# A nanobody interface with peptide deformylase

Target, peptide deformylase from Candidatus Shapirobacteria: MFFSKMIKLAMRSEIVMFPNKILRAKTKRIERVDEKLLEEIRKLKKILEESENGAGLAATQIGISKSFLGIKDKGEVKILINPIMEASFGEKVYPKIISEGGGESDFLEGCLSFPDLYGTVKRFLKIKVSWEEVKNKKLETRHETLEGFEAIVWQHEEDHLRGVLFVDHIKEEGGKFYYWKDKEKIKVDVNEILVKEK

Starting nanobody (VHH): QVQLVESGGGLVQAGGSLRLSCAASGSSFSVYLMGWYRQAPGKQREVVATSSSGGPPDYADSVKGRFTISRDNDKNTVDLQMNNLKPEDTADYYCRAVFKYHDFGMVEYWGQGTQVTVSS

In silico complex, binder last:
Amino acid sequence: MFFSKMIKLAMRSEIVMFPNKILRAKTKRIERVDEKLLEEIRKLKKILEESENGAGLAATQIGISKSFLGIKDKGEVKILINPIMEASFGEKVYPKIISEGGGESDFLEGCLSFPDLYGTVKRFLKIKVSWEEVKNKKLETRHETLEGFEAIVWQHEEDHLRGVLFVDHIKEEGGKFYYWKDKEKIKVDVNEILVKEK
Amino acid sequence: QVQLVESGGGLVQAGGSLRLSCAASGSSFSVYLMGWYRQAPGKQREVVATSSSGGPPDYADSVKGRFTISRDNDKNTVDLQMNNLKPEDTADYYCRAVFKYHDFGMVEYWGQGTQVTVSS
């Protein structure tokens, strides 16, 4: 509890919170690897590694207007430069958690830049993506097909690089939106949050 | 995935006791926020008791001192011991499990419920 709480407090001081304008930045492709980019990548990687339950983090969430993000993949942080969705499969759906007892429950998406806020967002559950990695100070392209939770995380983080926030989807789609307080979720109108943006 | 199955409900006289049990299947039970909720006919579902993975249990004011929630991470169960039952405790009782991905999301599971009837 104590050390975990201290780490979370330090991580929050480095994370950009809504309605900071940098969260609306539209990043441009990274065309070359320089020492500043390498330092920025190390910063993002460290912040995400130190998150106890973090799934991903975009560069704009740490104040960097460049096209890269980090995702935890099989216990390791992977840095994706210039990520691109090459293909999507099926329709966007609200992801569901299915109990063996026959019930369904919503997956409630959240974001480090919106503490204690969660909601339902339509996502593709299977996508084909590409990105670039730094190898010998150059960018090399990689491809992967992502499914389920990994696909959801990728889409959430890539949205950040285009200035798109999960609350935008909730407003557009009429999704459910909640504030977590005292071990309960409380319904919130997403427009109450969006009005804070000037 | 997690499945929750409640048991132990039934008919009991006022002043009596019942013990409800919620069996959870799946991994990582110990990290879940567990809770018991109830819904009386014509009313909204309300919290009865919660058991977090790292803190003291919490109780609704109406049951404090009469009900005790307990967790057994070896059996993957969360129980609700209900003493000094009153007719107003009559409801369907539901088990709830919540896991928060602190940085990304939340997952919530509900059981199918078990009926408690307290006769006067």

In the starting model, the binder's CDR3 lay along target residues F107 to G110, with binder F104 reaching the target helix that carries I152, V153 and H156. Binder D58 and R96 formed salt bridges at a second patch, with target K183 and E184 respectively. Numbering is sequential along each chain and follows no antibody scheme.

All structures and effects on binding were computed, not measured. Each variant was built on and compared with the best design so far, called the template.

## The contacts around target W180 and F107

The first variant combined L33->G in CDR1 with G105->S in CDR3. L33 had rested against target W180 and K183, while G105 only grazed target F107 to G110 and Y118. The modelled interface deteriorated sharply. No reliable pose emerged, so neither mutation could be singled out.

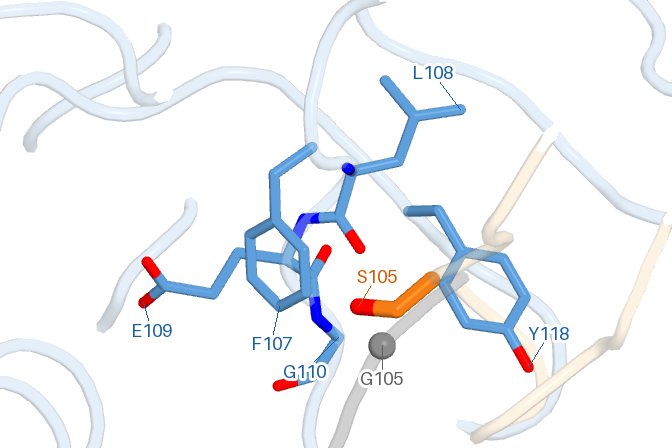
G105->S laid onto the earlier pose beside target F107 to G110 and Y118, with the old side chain gray, the new one orange and target residues blue. Only one of the repeated predictions is pictured each time, with dashes for its possible hydrogen bonds; some don't hold up in repeat predictions, and the text doesn't count them.

L33->Q was next paired with R96->N in CDR3, where the arginine had bonded to target E184 and the K183 backbone. The predicted effect was strongly negative. The binder could not be placed with confidence, though the loss of a charge pair was a plausible contributor.

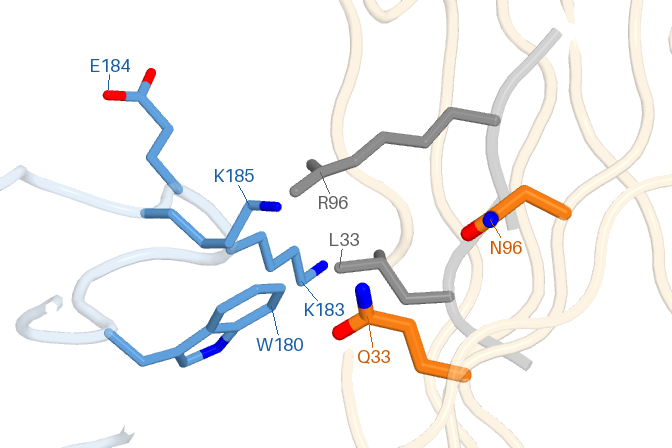
L33->Q and R96->N near target W180, K183, E184 and K185.

L33->I was combined with V107->T, at a CDR3 valine that had touched target I97 and F107. These mutations were expected to hurt binding, and the pose was again uncertain. Both roughly preserve size, suggesting that shape or polarity mattered at one or both sites.

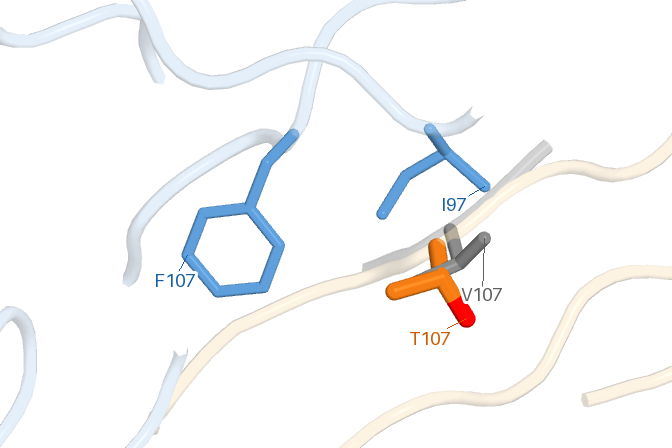
V107->T beside target I97 and F107.

F104->I and G105->L altered adjacent CDR3 residues. The phenylalanine had occupied a pocket lined by target A55, F107, E109, F149, I152, V153 and H156. The pair was computed to be unfavorable, with no dependable pose to show why, and the starting design remained the template.

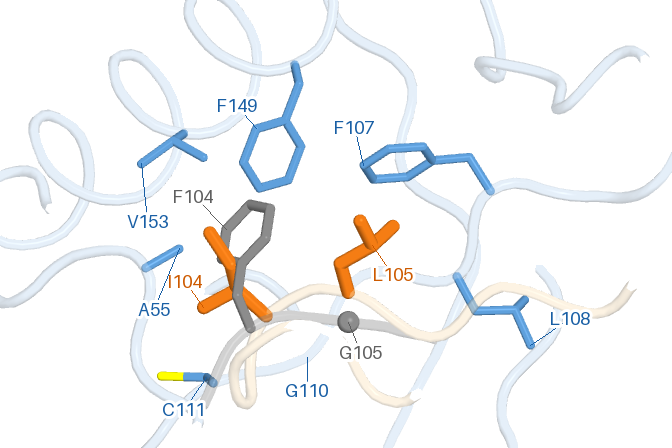
F104->I and G105->L among target A55, F107, G110, F149 and V153.

## CDR2 and the flanks of CDR3

G55->E placed an acid at a CDR2 position with no consistent target contact. It was predicted to strengthen binding greatly and was carried forward. E55 formed a salt bridge with target K183, probably complementing the positive charge there. Contacts also shifted elsewhere: binder V2 gained target I97 and S99, while binder K100 lost target Y118.

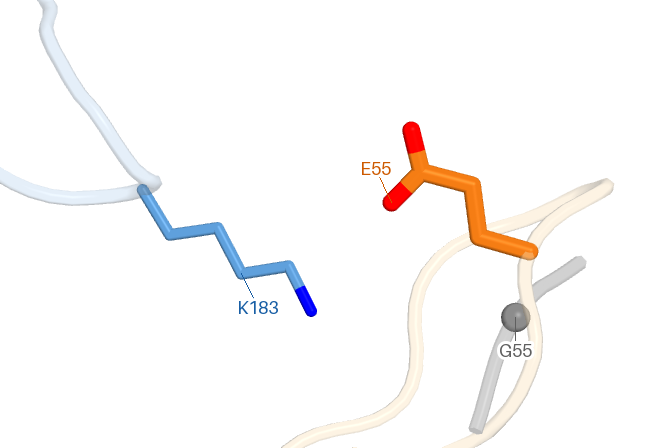
G55->E next to target K183.

H102->K and E108->D followed in CDR3. H102 had contacted target A55, and E108 had made a salt bridge to target K185 and a backbone hydrogen bond to target S105. The modelled interface improved, making this the template. K102 lay against target G54 and A55 and hydrogen-bonded to the target K72 backbone, while D108 kept only the salt bridge. Lysine's reach may have helped, but the two effects were not separated.

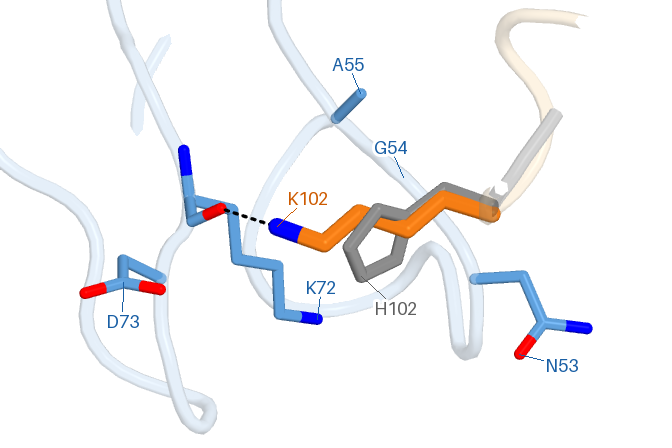
H102->K with target N53, G54, A55, K72 and D73.

S52->V in CDR2 came with K100->L in CDR3. S52 had only brushed target K183, and K100 now lacked a steady partner. The predicted effect was positive, and both mutations entered the template. V52 packed against target K183, and L100 against F2 and M6 of the target's N-terminal helix. Added nonpolar contact at either site could explain the gain.

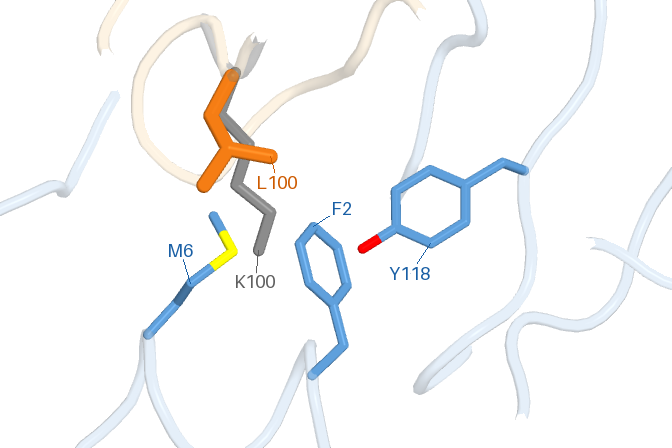
K100->L near target F2, M6 and Y118.

## The pocket beside target F107

F29->W in CDR1 and M106->Y in CDR3 enlarged two side chains. F29 had touched target F107 and F149, and M106 had touched target F2, L108, Y118 and W180. Predicted binding was essentially unchanged, so the template was retained. W29 added target I97 and Y106 exchanged target F2 for F3, but binder V107 lost target F107. Gains and losses may have cancelled.

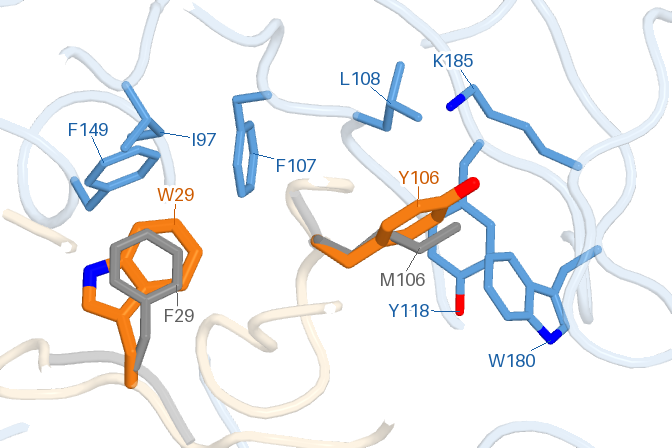
M106->Y and F29->W among target I97, F107, L108, Y118, F149 and W180.

F29->E and F104->L replaced two rings that had both contacted target F107. The variant was computed to be highly unfavorable. E29 found no stable partner, and L104 kept its backbone hydrogen bond to target G110 but lost the pocket contacts. Both mutations probably left hydrophobic target surface less well covered.

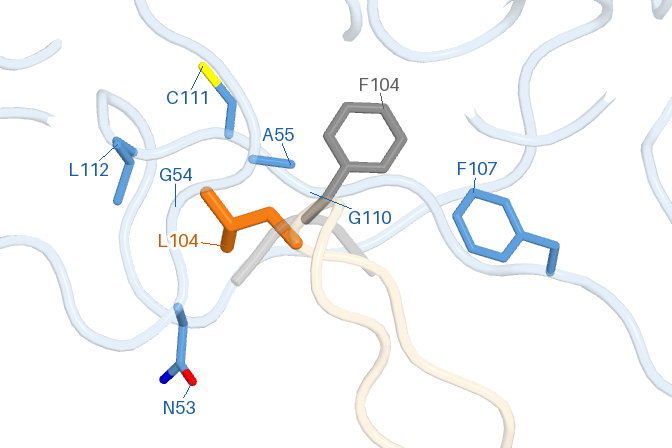
F104->L near target A55, F107, G110 and L112.

K102->Y was tested with G105->L. In this template K102 also formed a salt bridge with target D73, while G105 still skimmed target F107 to G110. Binding was predicted to weaken markedly. Y102 packed against target N53 to A55 and K72 without the lysine's polar bonds. L105 gained target F107, E109, F149 and I152, but binder Y101 and D103 lost contacts, suggesting that added bulk disturbed the loop.

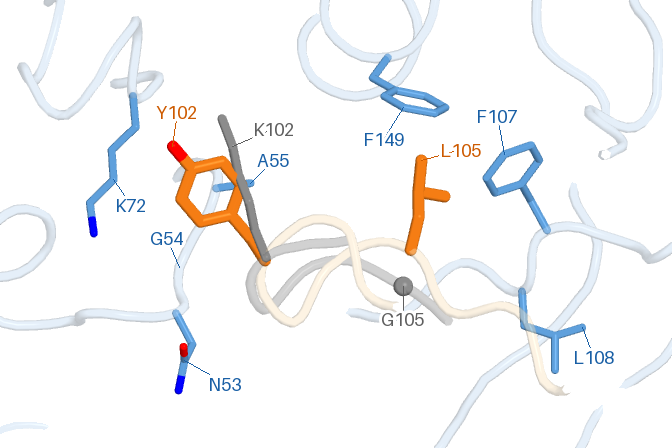
K102->Y and G105->L with target N53 to A55, K72, F107 and F149.

F104->G, made alone, removed the side chain from the pocket. The modelled interface deteriorated severely. The pose shifted, G104 made only glancing contact, and binder K102 lost its packing on target G54 and A55. The ring therefore appeared both to fill the pocket and to position CDR3.

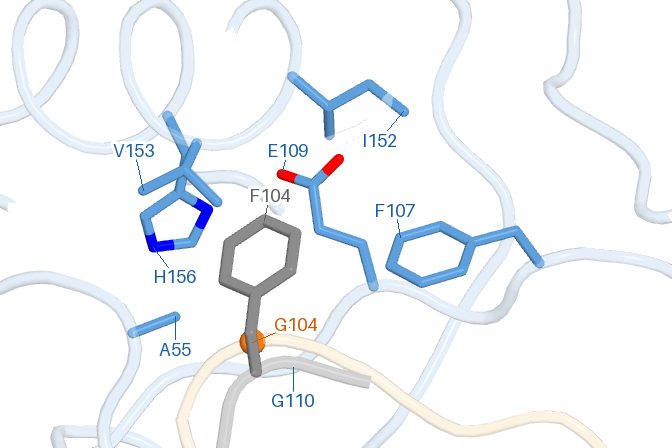
F104->G among target A55, F107, E109, I152, V153 and H156.

## CDR3 and the target helices

L100->F and D108->E changed the residues facing target F2 and M6, and target K185, respectively. The combination was expected to hurt binding. F100 contacted target Y118 instead of the helix, while E108 kept the salt bridge and regained the bond to target S105. Losing the helix contact may have outweighed that gain.

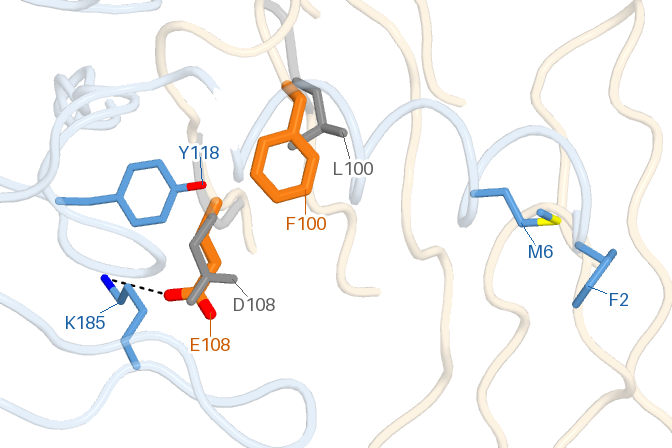
D108->E and L100->F near target F2, M6, Y118 and K185.

F104->W put a larger ring where phenylalanine had reached target I152, V153 and H156. The predicted effect was negative. W104 retained most pocket contacts and the bond to target G110 but lost target H156, implying that the indole fitted less well.

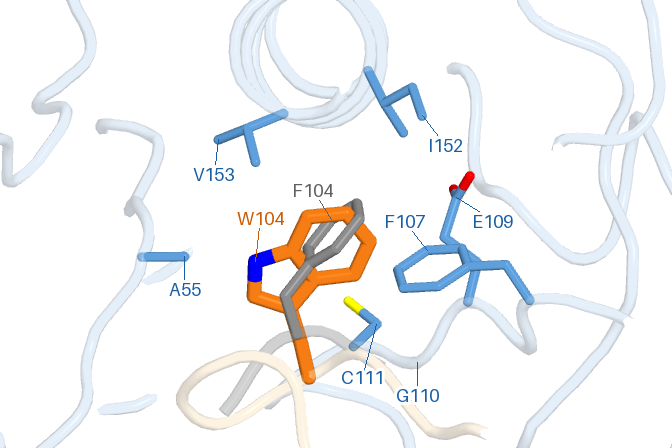
F104->W among target A55, F107, E109, G110, I152 and V153.

Y32->F removed a hydroxyl from a CDR1 residue touching target F2, and D108->Q neutralized the partner of target K185. Together they were predicted to weaken binding. F32 kept target F2 and added W180, whereas Q108 made only a backbone hydrogen bond to target S105. The missing salt bridge was a likely, though not isolated, cause.

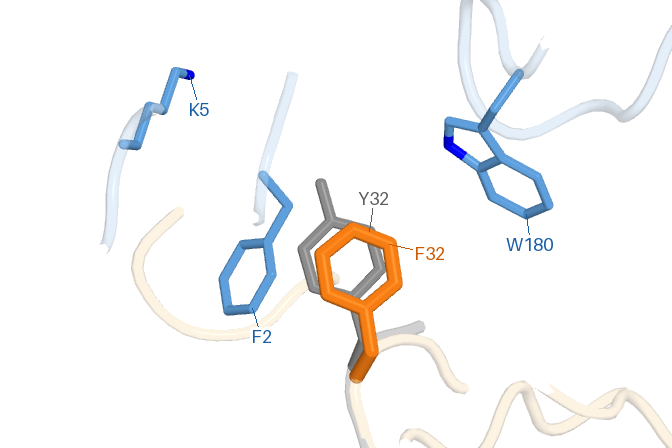
Y32->F beside target F2, K5 and W180.

L100->Y accompanied D103->L in CDR3. L100 had touched target F2 and M6, while D103 had lain against target N53 and G54 and hydrogen-bonded to the A55 backbone. The variant was computed to be unfavorable. Y100 kept both helix contacts, and L103 added target F3, M6, I7 and L112 but lost the bond to target A55. The broader nonpolar contact may not have repaid that loss.

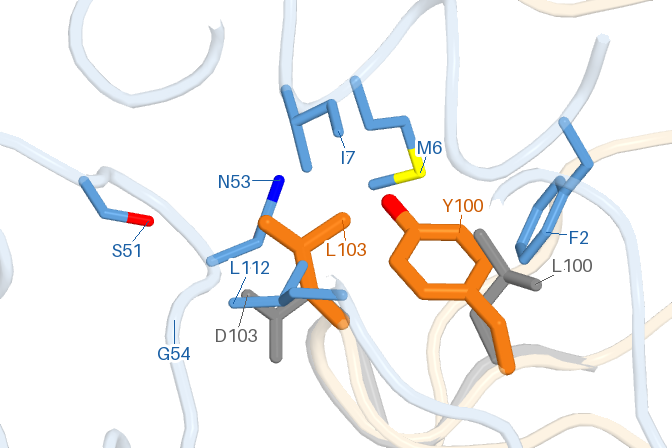
D103->L and L100->Y with target F2, M6, I7, N53, G54 and L112.

M106->N and D108->H replaced the methionine set against target F2, L108, Y118 and W180 and the acid paired with target K185. The modelled interface deteriorated substantially. No trustworthy pose remained, so any loss of hydrophobic packing or charge pairing could only be inferred.

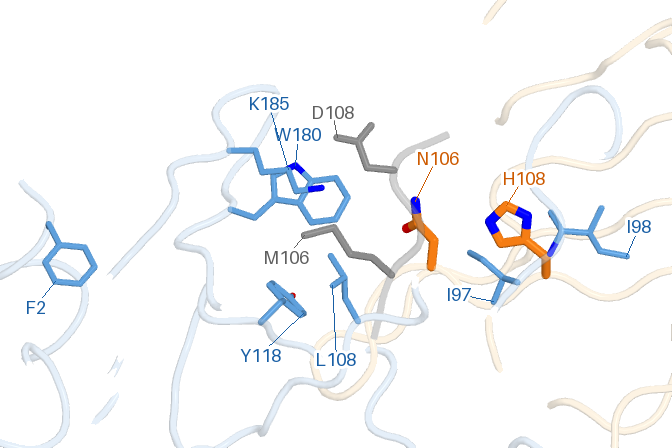
M106->N and D108->H near target F2, L108, Y118, W180 and K185.

## The whole interface

The best design carried S52->V, G55->E, K100->L, H102->K and E108->D. Its interface was confidently modelled and computed to be far more favorable than the starting one. In this model, binder E55 paired with target K5 rather than K183.

Final nanobody: QVQLVESGGGLVQAGGSLRLSCAASGSSFSVYLMGWYRQAPGKQREVVATSVSGEPPDYADSVKGRFTISRDNDKNTVDLQMNNLKPEDTADYYCRAVFLYKDFGMVDYWGQGTQVTVSS

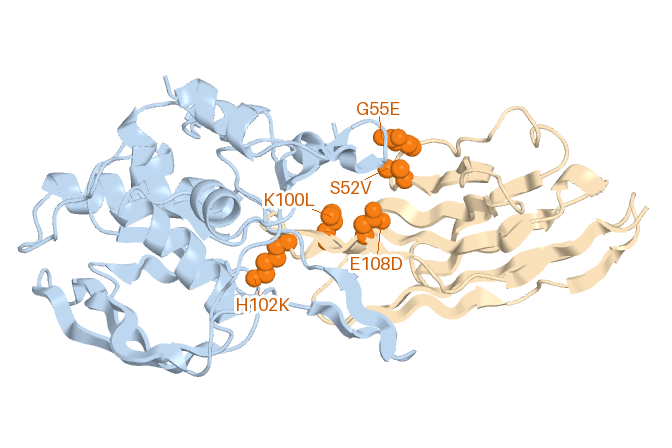
The final complex, with the target pale blue, the binder pale orange and the mutated side chains as orange spheres.

The predictions favored a binder anchored by phenylalanine at 104, with backbone bonds from 104 and 106 to target G110 and L108. Around this anchor they favored nonpolar packing: leucine at 100 against the target's N-terminal helix, valine at 52 and 107, and large hydrophobic or aromatic residues at 29 and 106. They also favored complementary charges, with binder E55, D58 and D108 facing target lysines, and binder R96 and K102 facing target E184 and D73.

The predictions argued against shrinking or enlarging binder F104, adding a side chain at G105, replacing L33, placing a ring at 100, or giving up the polar bonds of R96, K102, D103 and D108. Only positions 55 and 104 were mutated alone, so the other preferences rested on paired mutations or modelled contacts and were less certain.